User: How does this nanobody sit on its target, a gp53-like domain-containing protein from Bacteroides?

Target sequence: MIHSFSYCLYKISSLGTTYAKSDFSNVGTKSLGQNGYYKFPDGLLIQWGKKTSGTYSGTIYFPSSFYDTNYSLHLTCNNGNTGNDSSWIANYTSVSSSSFGYNNKYQQAANAGSNTASFYWFAIGRWK

Starting nanobody: EVQLVESGGGLVQAGGSLRLSCVASGITLSGLNLAWYRQPPGNERDWVATIYDDTTDYADSVKGRFTVSRDNAKNTLYLQMNSLEPEDTATYYCWDTDNDIWGQGTLVTVSS

Folding the sequences together gives this model.
Amino acid sequence: MIHSFSYCLYKISSLGTTYAKSDFSNVGTKSLGQNGYYKFPDGLLIQWGKKTSGTYSGTIYFPSSFYDTNYSLHLTCNNGNTGNDSSWIANYTSVSSSSFGYNNKYQQAANAGSNTASFYWFAIGRWK
Amino acid sequence: EVQLVESGGGLVQAGGSLRLSCVASGITLSGLNLAWYRQPPGNERDWVATIYDDTTDYADSVKGRFTVSRDNAKNTLYLQMNSLEPEDTATYYCWDTDNDIWGQGTLVTVSS
């Protein structure tokens, strides 16, 4: 009787190492802030963040490293209200396992130049 | 206003240990996503470690040798570096990833 209760408690306490909890608290390694990431146990890594305004080029660092440069990187530039005939674009320029370079541009009719707008970014790849 | 200040760098022989500190002012570190990066001479900054609440994560090159931790009472982020190798020579930076604030860096030189 006491052995059955202790065995039951042991089985309950070990579920967190075998099965995912309903709130995923024991699944993967993660940081869910504005510049955050989620490392899944099978090797998938999702990362995201925001570059604040003020610079037209530079380097964005990941909160965690990808295994290599074979990740997919996506940037979306804040196109402030500049009328309906302008495009503001965040471009990546180089990639490494821990960072990517960017260079922000605008196009308005025949004019082009640099922009310092903020952008959101998202990257998906593997950590192992 | 908001500042992160690293300290604890210096010259150490291979196999040695150092503990880096990153003291925050103007912001509370508790609950923030914090990272250590390093920049070897003539190279790009590379990720070292990240801490968020009780979760820690490390680059493969330092796993098992370095330990990141946070003391909320002292508003300080730490990096304990053991079994140092010449390849660990770099300027080490702490980074508040949530507010995008970097420290000024502390130089670590590991001699063979």
């Amino acid at each position: 009787m006491i052995h059955s209760f202790s065995y039951c408690l042991y089985k309950i306490s070990s579920l967190g190492t075998t099965y995912a909890k309903s709130d995923f608290s024991n699944v993967g390694t993660k940081s869910l802030g504005q510049n955050g990431y989620y490392k899944f146990p099978d090797g998938l890594l999702i990362q995201w963040g925001k570059k604040t305004s003020g610079t037209y080029s530079g380097t964005i660092y990941f909160p965690s490293s990808f295994y290599d440069t074979n990740y997919s990187l996506h940037l979306t530039c804040n196109n402030g209200n500049t009328g309906n005939d302008s495009s503001w674009i965040a471009n990546y320029t180089s990639v490494s396992s821990s960072s990517f370079g960017y260079n922000n541009k605008y196009q308005q009719a025949a004019n082009a130049g640099s922009n310092t707008a903020s952008f959101y970014w998202f990257a998906i790849g593997r950590w192992k | 206003e908001v500042q992160l200040v690293e300290s604890g760098g210096g010259l150490v022989q291979a196999g040695g240990s150092l503990r880096l500190s990153c003291v925050a002012s103007g912001i509370t570190l508790s609950g923030l996503n914090l990272a250590w990066y390093r920049q070897p001479p003539g190279n790009e900054r590379d990720w070292v470690a990240t801490i968020y609440d009780d979760t820690t994560d490390y680059a493969d090159s330092v796993k098992g040798r370095f330990t990141v931790s946070r003391d909320n009472a002292k508003n300080t982020l730490y990096l304990q570096m053991n079994s140092l190798e010449p390849e660990d020579t770099a300027t080490y930076y702490c980074w508040d990833t949530d507010n995008d604030i970097w420290g000024q860096g502390t130089l670590v030189t590991v001699s063979s």

Model: Numbering is sequential along each chain. The binder's Tyr37, Arg45, Trp95 and Trp102 pack on target Tyr61, while its Trp47 lies along the target's Pro63 to Ser65 loop. CDR2 faces target Thr29, Ser31, Tyr37 and Lys39, and CDR1 and CDR3 hydrogen-bond to target Asn35. All structures and binding changes here are computed rather than measured.

User: Binder Thr97, in CDR3, hydrogen-bonds to target Asn35. How would you characterise Thr97Leu?

Model: Predicted binding improves. Leu97 keeps the hydrogen bond made by its own backbone and packs on target Pro63, while binder Trp47 gains a backbone bond to target Ser98. Covering the nonpolar proline ring probably outweighs losing the hydroxyl. This becomes the parent sequence, the base for further mutations.

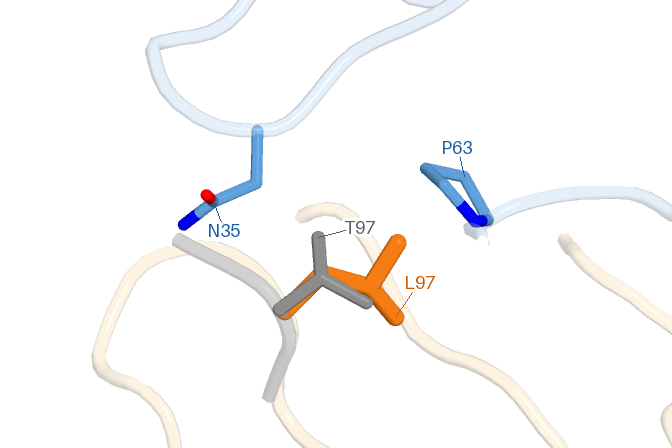
Thr97Leu beside Asn35 and Pro63, with the old side chain gray, the new one orange and target residues blue. These views use one predicted model apiece and draw its polar contacts as dashes; the text counts only contacts that most of the models share.

User: Binder Asp57, in CDR2, packs on target Thr29, hydrogen-bonds to target Tyr37 and Ser64, and forms a salt bridge with target Lys39. Binder Trp95 packs on target Tyr61. Do Asp57Tyr and Trp95Tyr together weaken or strengthen binding?

Model: They greatly weaken predicted binding, leaving no reliable pose. Tyr57 is bulky and cannot form the salt bridge, though the smaller ring at 95 may also matter.

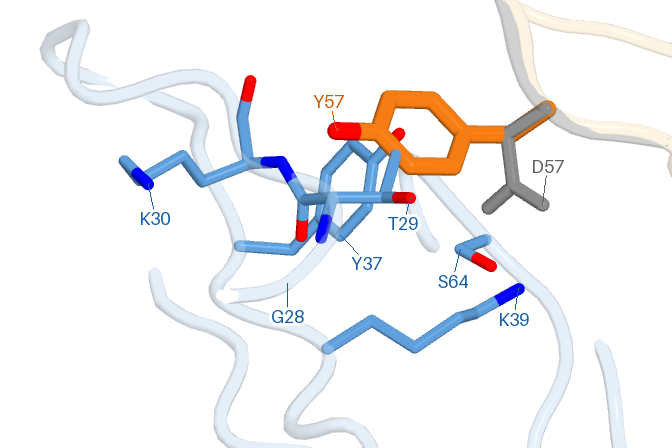
Asp57Tyr, overlaid on the parent pose, near target Thr29, Tyr37, Lys39 and Ser64.

User: Binder Tyr52 rests on target Ser31. What follows from Tyr52Leu with Asp57Asn, at the salt bridge?

Model: Modelled binding becomes much weaker, with no dependable placement. Asparagine keeps aspartate's shape without its charge, which hints that charge matters, but Leu52 could share the blame.

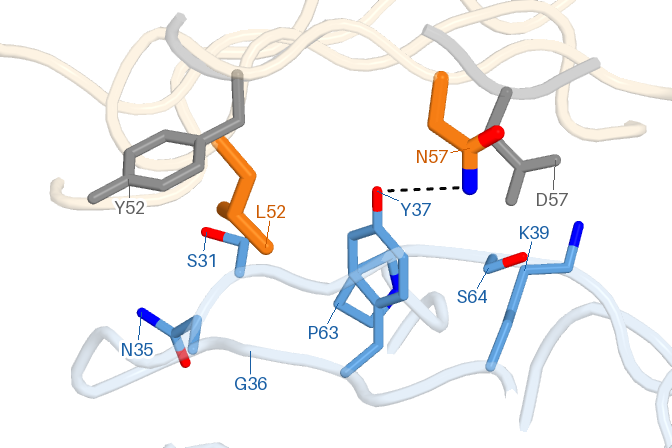
Asp57Asn and Tyr52Leu near target Ser31, Tyr37, Lys39 and Ser64.

User: Binder Asp98 only grazes target Asn35. With Asp98Ser and Asp57Thr, how does the binder compare with the parent sequence?

Model: It is predicted to bind far worse, and its pose is uncertain. Asp98 contributes little contact, so losing Asp57's pairing with target Lys39 is the likelier cause.

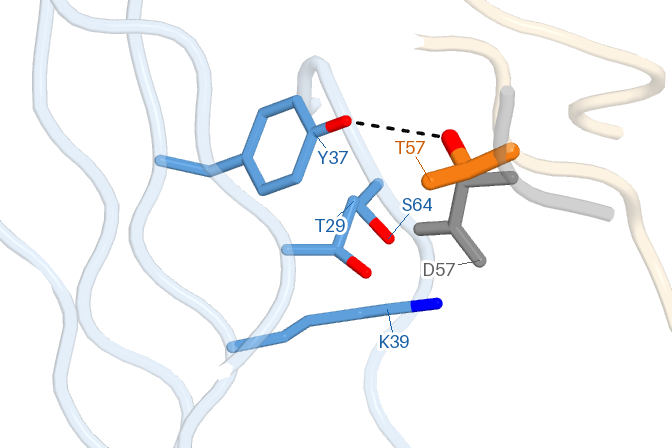
Asp57Thr near target Thr29, Tyr37, Lys39 and Ser64.

User: How about Asp57Ile with Trp95Lys, changing the partners of target Lys39 and Tyr61?

Model: Computed binding is severely impaired, and no convincing complex forms. Isoleucine offers no polar partner, and lysine puts a charge where a broad ring packed. Either could be costly.

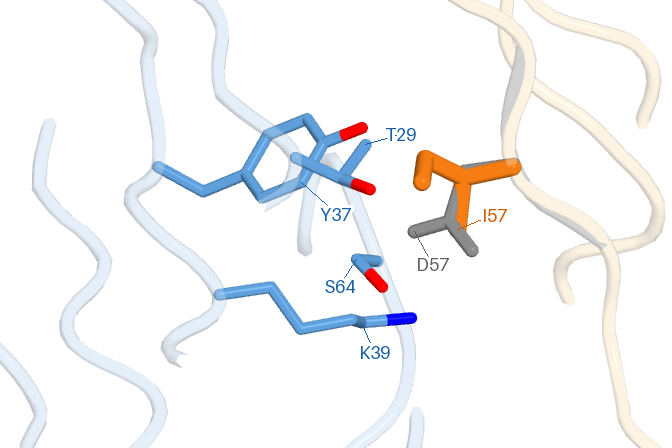
Asp57Ile, overlaid on the parent pose, near target Thr29, Tyr37, Lys39 and Ser64.

User: Do Asp57Val and Asp98Asn, at the salt bridge and the faint contact with target Asn35, strengthen or weaken binding?

Model: They weaken it sharply in the prediction, with no settled pose. Asp98Asn is a mild change, so suspicion falls on valine, which cannot replace the carboxylate's bonds.

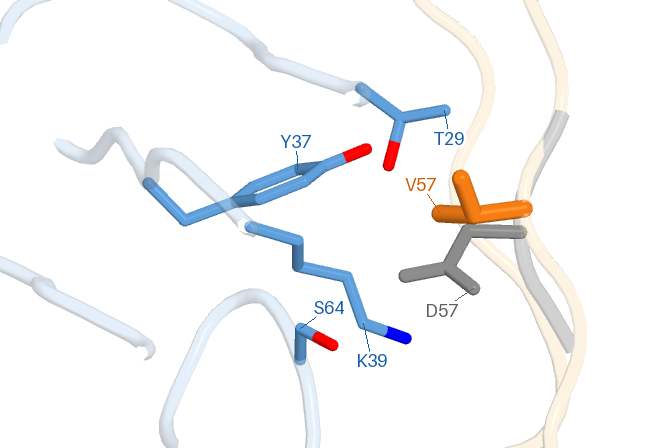
Asp57Val near target Thr29, Tyr37, Lys39 and Ser64.

User: Binder Thr50 hydrogen-bonds to the backbone of target Pro63. What do Thr50Val and Tyr52Leu, beside target Ser31, do?

Model: Expected binding becomes far weaker, without a trustworthy pose. Valine matches threonine's shape but lacks its hydroxyl, and leucine may suit the polar Ser31 poorly. Their effects cannot be separated.

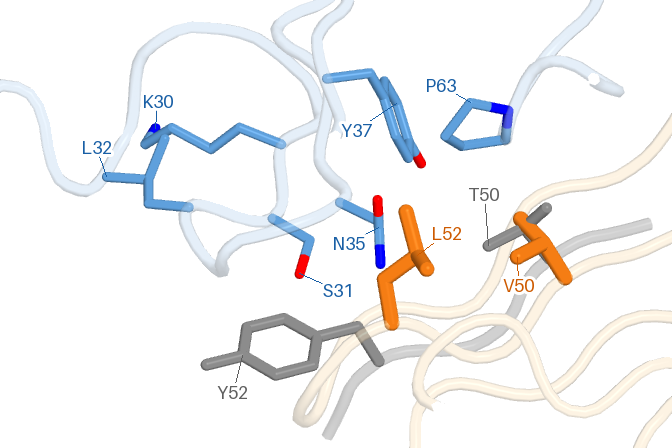
Tyr52Leu and Thr50Val near target Ser31, Tyr37 and Pro63.

User: Binder Asn33, in CDR1, hydrogen-bonds to target Ser31, where Tyr52 packs. How does Asn33Gln with Tyr52Asp compare?

Model: It is predicted to bind better. Gln33 keeps the Ser31 bond and reaches the backbone of target Asn35, a contact the starting design also had. Asp52 both packs on Ser31 and hydrogen-bonds to it. The extra polar bonds plausibly explain the gain, though neither mutation is isolated. Both join the parent sequence.

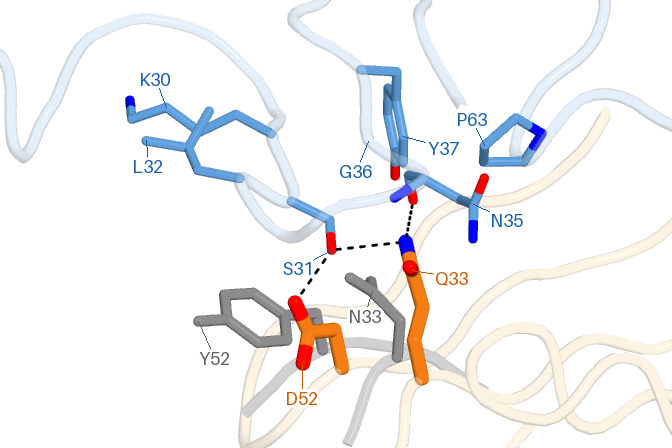
Asn33Gln and Tyr52Asp near target Ser31 and Asn35.

User: Binder Thr28, in CDR1, has no lasting target contact. What is the outcome of Thr28Ser?

Model: Predicted binding is essentially unchanged. Ser28 makes no lasting contact either, so the lost methyl probably matters little. The parent sequence keeps Thr28.

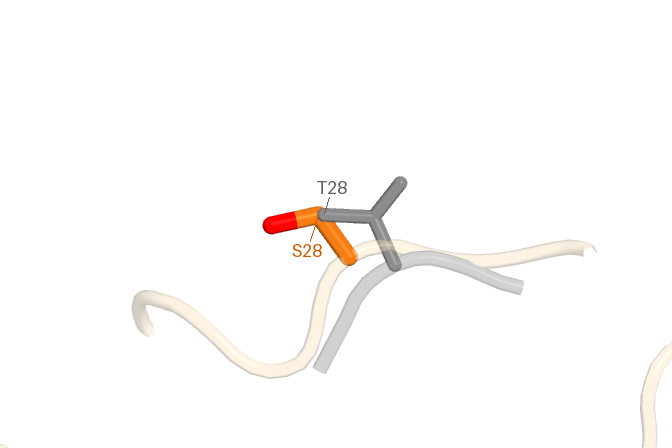
Thr28Ser, with no target residue close enough to draw.

User: Binder Thr55 brushes target Thr29 and Lys30, and Leu97 packs on target Pro63. Do Thr55Leu and Leu97Gln weaken or strengthen binding?

Model: They weaken modelled binding greatly, leaving the pose unresolved. A polar amide may cover Pro63 poorly, although a branched leucine at 55 could also fit badly.

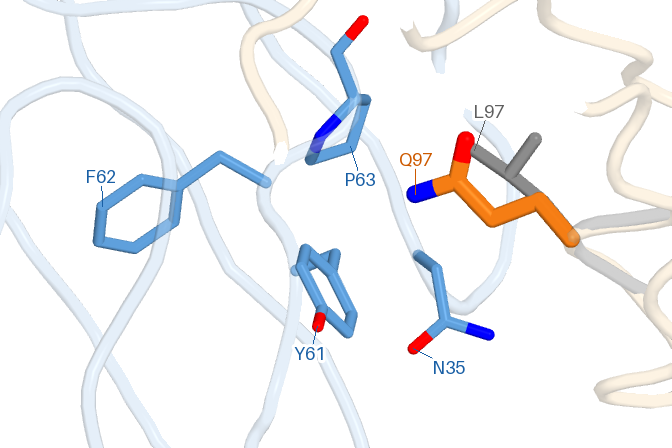
Leu97Gln, overlaid on the parent pose, near target Asn35, Tyr61, Phe62 and Pro63.

User: Binder Asp53 makes no consistent target contact. What happens with Asp53Ser and Asp57Ala, at the salt bridge?

Model: Computed binding becomes much weaker, with no credible docking. The likelier cause is Ala57, which can bond with neither Lys39 nor Tyr37 on the target.

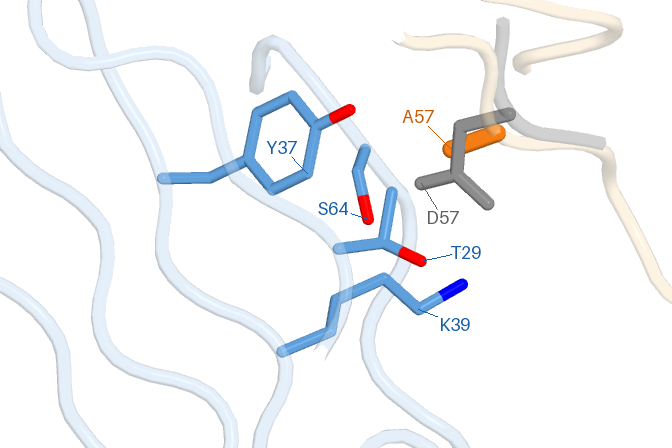
Asp57Ala near target Thr29, Tyr37, Lys39 and Ser64.

User: Binder Asp52 and Asp57 bond to target Ser31 and Lys39 respectively. How does Asp52Gly with Asp57Ser compare?

Model: It is expected to bind far worse, and cannot be placed reliably. Removing both carboxylates probably strips CDR2 of its main polar anchors.

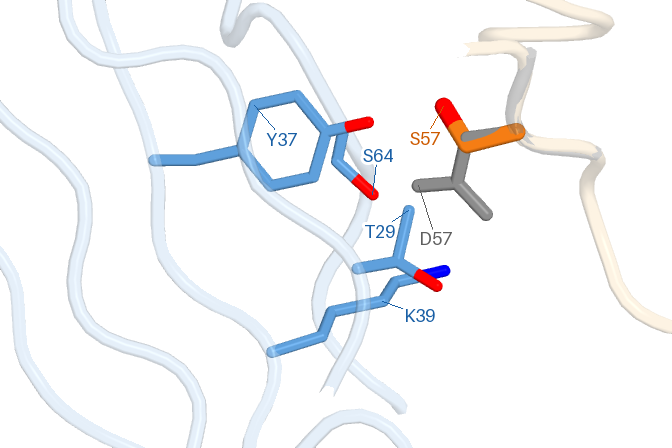
Asp57Ser, overlaid on the parent pose, near target Thr29, Tyr37, Lys39 and Ser64.

User: Binder Tyr58 just skims target Lys39. How would you describe Tyr58Met with Leu97Tyr, against target Pro63?

Model: Predicted binding is badly impaired, with no firm pose. Tyrosine may be too large for the space leucine fills, though a contribution from Met58 remains possible.

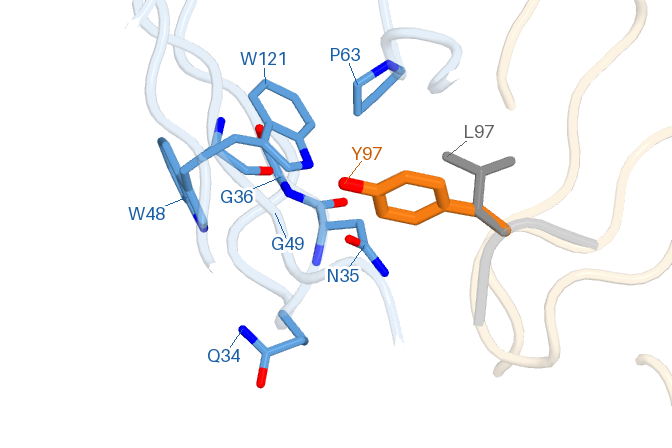
Leu97Tyr, overlaid on the parent pose, near target Asn35, Trp48, Pro63 and Trp121.

User: Do Asp57Glu and Leu97Gly, facing target Lys39 and Pro63, strengthen or weaken binding?

Model: They weaken it heavily in the model, and the pose is undetermined. Glutamate keeps the charge but may overreach, while glycine gives up the proline packing and could loosen CDR3. This step cannot show whether glutamate alone is tolerated.

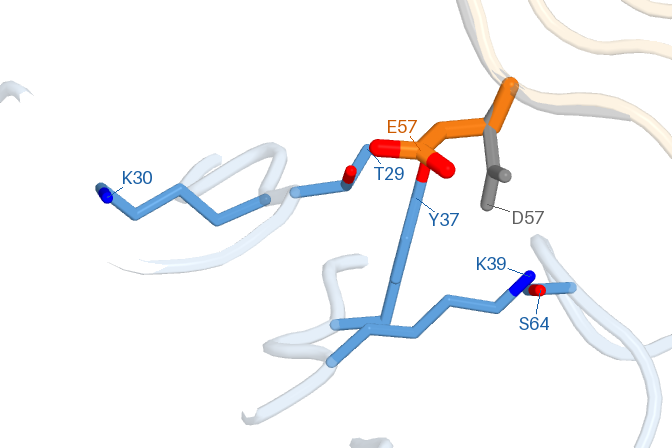
Asp57Glu, overlaid on the parent pose, near target Thr29, Tyr37, Lys39 and Ser64.

User: What results from Asp57Gln with Leu97Gly, at those same contacts?

Model: Predicted binding again becomes far weaker, with no clear pose. Glutamine is both longer than aspartate and neutral, but the shared Gly97 could account for both steps.

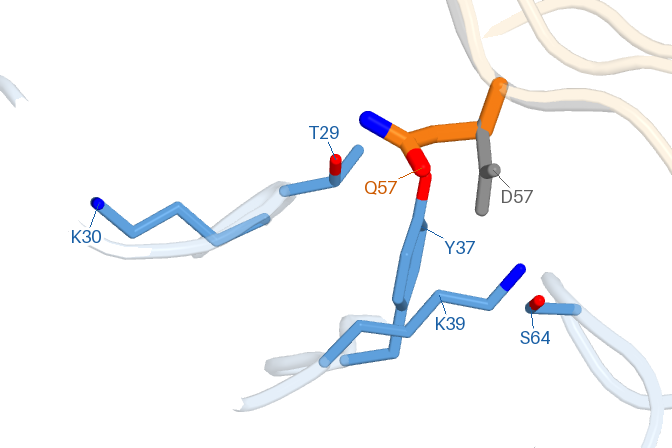
Asp57Gln, overlaid on the parent pose, near target Thr29, Tyr37, Lys39 and Ser64.

User: Binder Thr55 lightly touches target Thr29 and Lys30, while Asn99 in CDR3 has no stable contact. How does Thr55Met with Asn99Asp compare?

Model: It is predicted to bind better. Met55 packs on target Thr29, Ser31 and Tyr37, and binder Trp95 regains contact with target Phe62. Asp99 stays out of steady contact. Methionine's flexible, unbranched chain may settle where leucine's could not, but both came with other mutations, so the credit is uncertain. The pair joins the parent sequence.

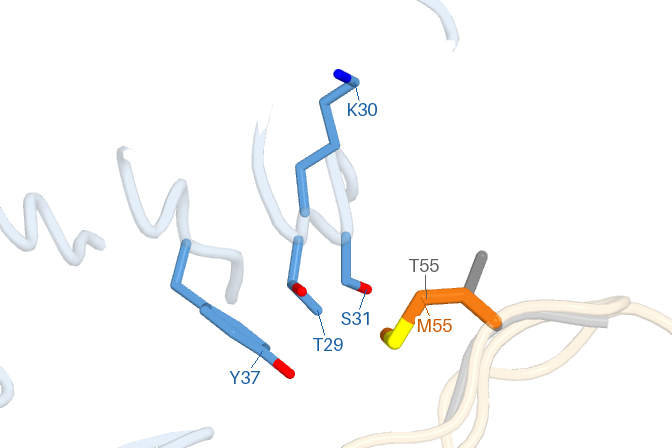
Thr55Met near target Thr29, Lys30, Ser31 and Tyr37.

User: Which design comes out best overall?

Model: The one carrying Asn33Gln, Tyr52Asp, Thr55Met, Thr97Leu and Asn99Asp. It is predicted to bind far better than the start, with a confidently modelled interface.

Final sequence: EVQLVESGGGLVQAGGSLRLSCVASGITLSGLQLAWYRQPPGNERDWVATIDDDMTDYADSVKGRFTVSRDNAKNTLYLQMNSLEPEDTATYYCWDLDDDIWGQGTLVTVSS

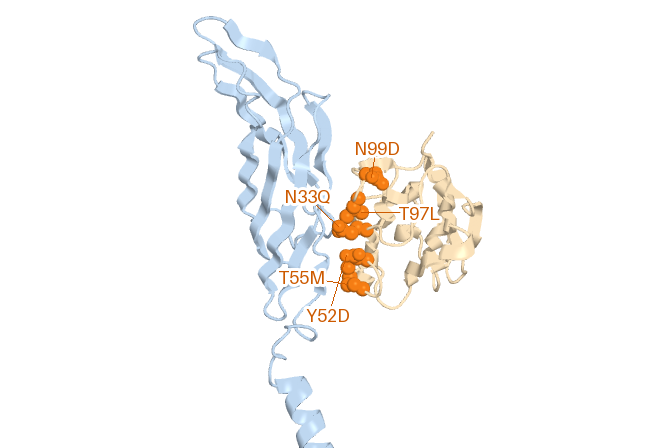
The final complex, with the target pale blue, the binder pale orange and side chains that differ from the start as orange spheres.

User: What does this target want from a binder?

Model: The predictions favor an aromatic face over the target's Tyr61 to Ser65 stretch, supplied by binder Tyr37, Trp47, Trp95 and Trp102 with help from Arg45, although only Trp95 was varied. Target Pro63 suits a medium nonpolar side chain, Leu97, with Thr50's hydroxyl bonding to its backbone. Around target Ser31 and Asn35, they favor hydrogen-bonding residues such as Gln33 and Asp52, with a flexible Met55 packing on target Thr29 and Tyr37.

Above all, they favor keeping the short, negative Asp57 against target Lys39 and Tyr37. Every replacement loses the predicted pose, though always alongside a second mutation. With the same caveat, they argue against glycine, glutamine or tyrosine at binder position 97, leucine or glycine at 52, leucine at 55, valine at 50, and tyrosine or lysine at 95.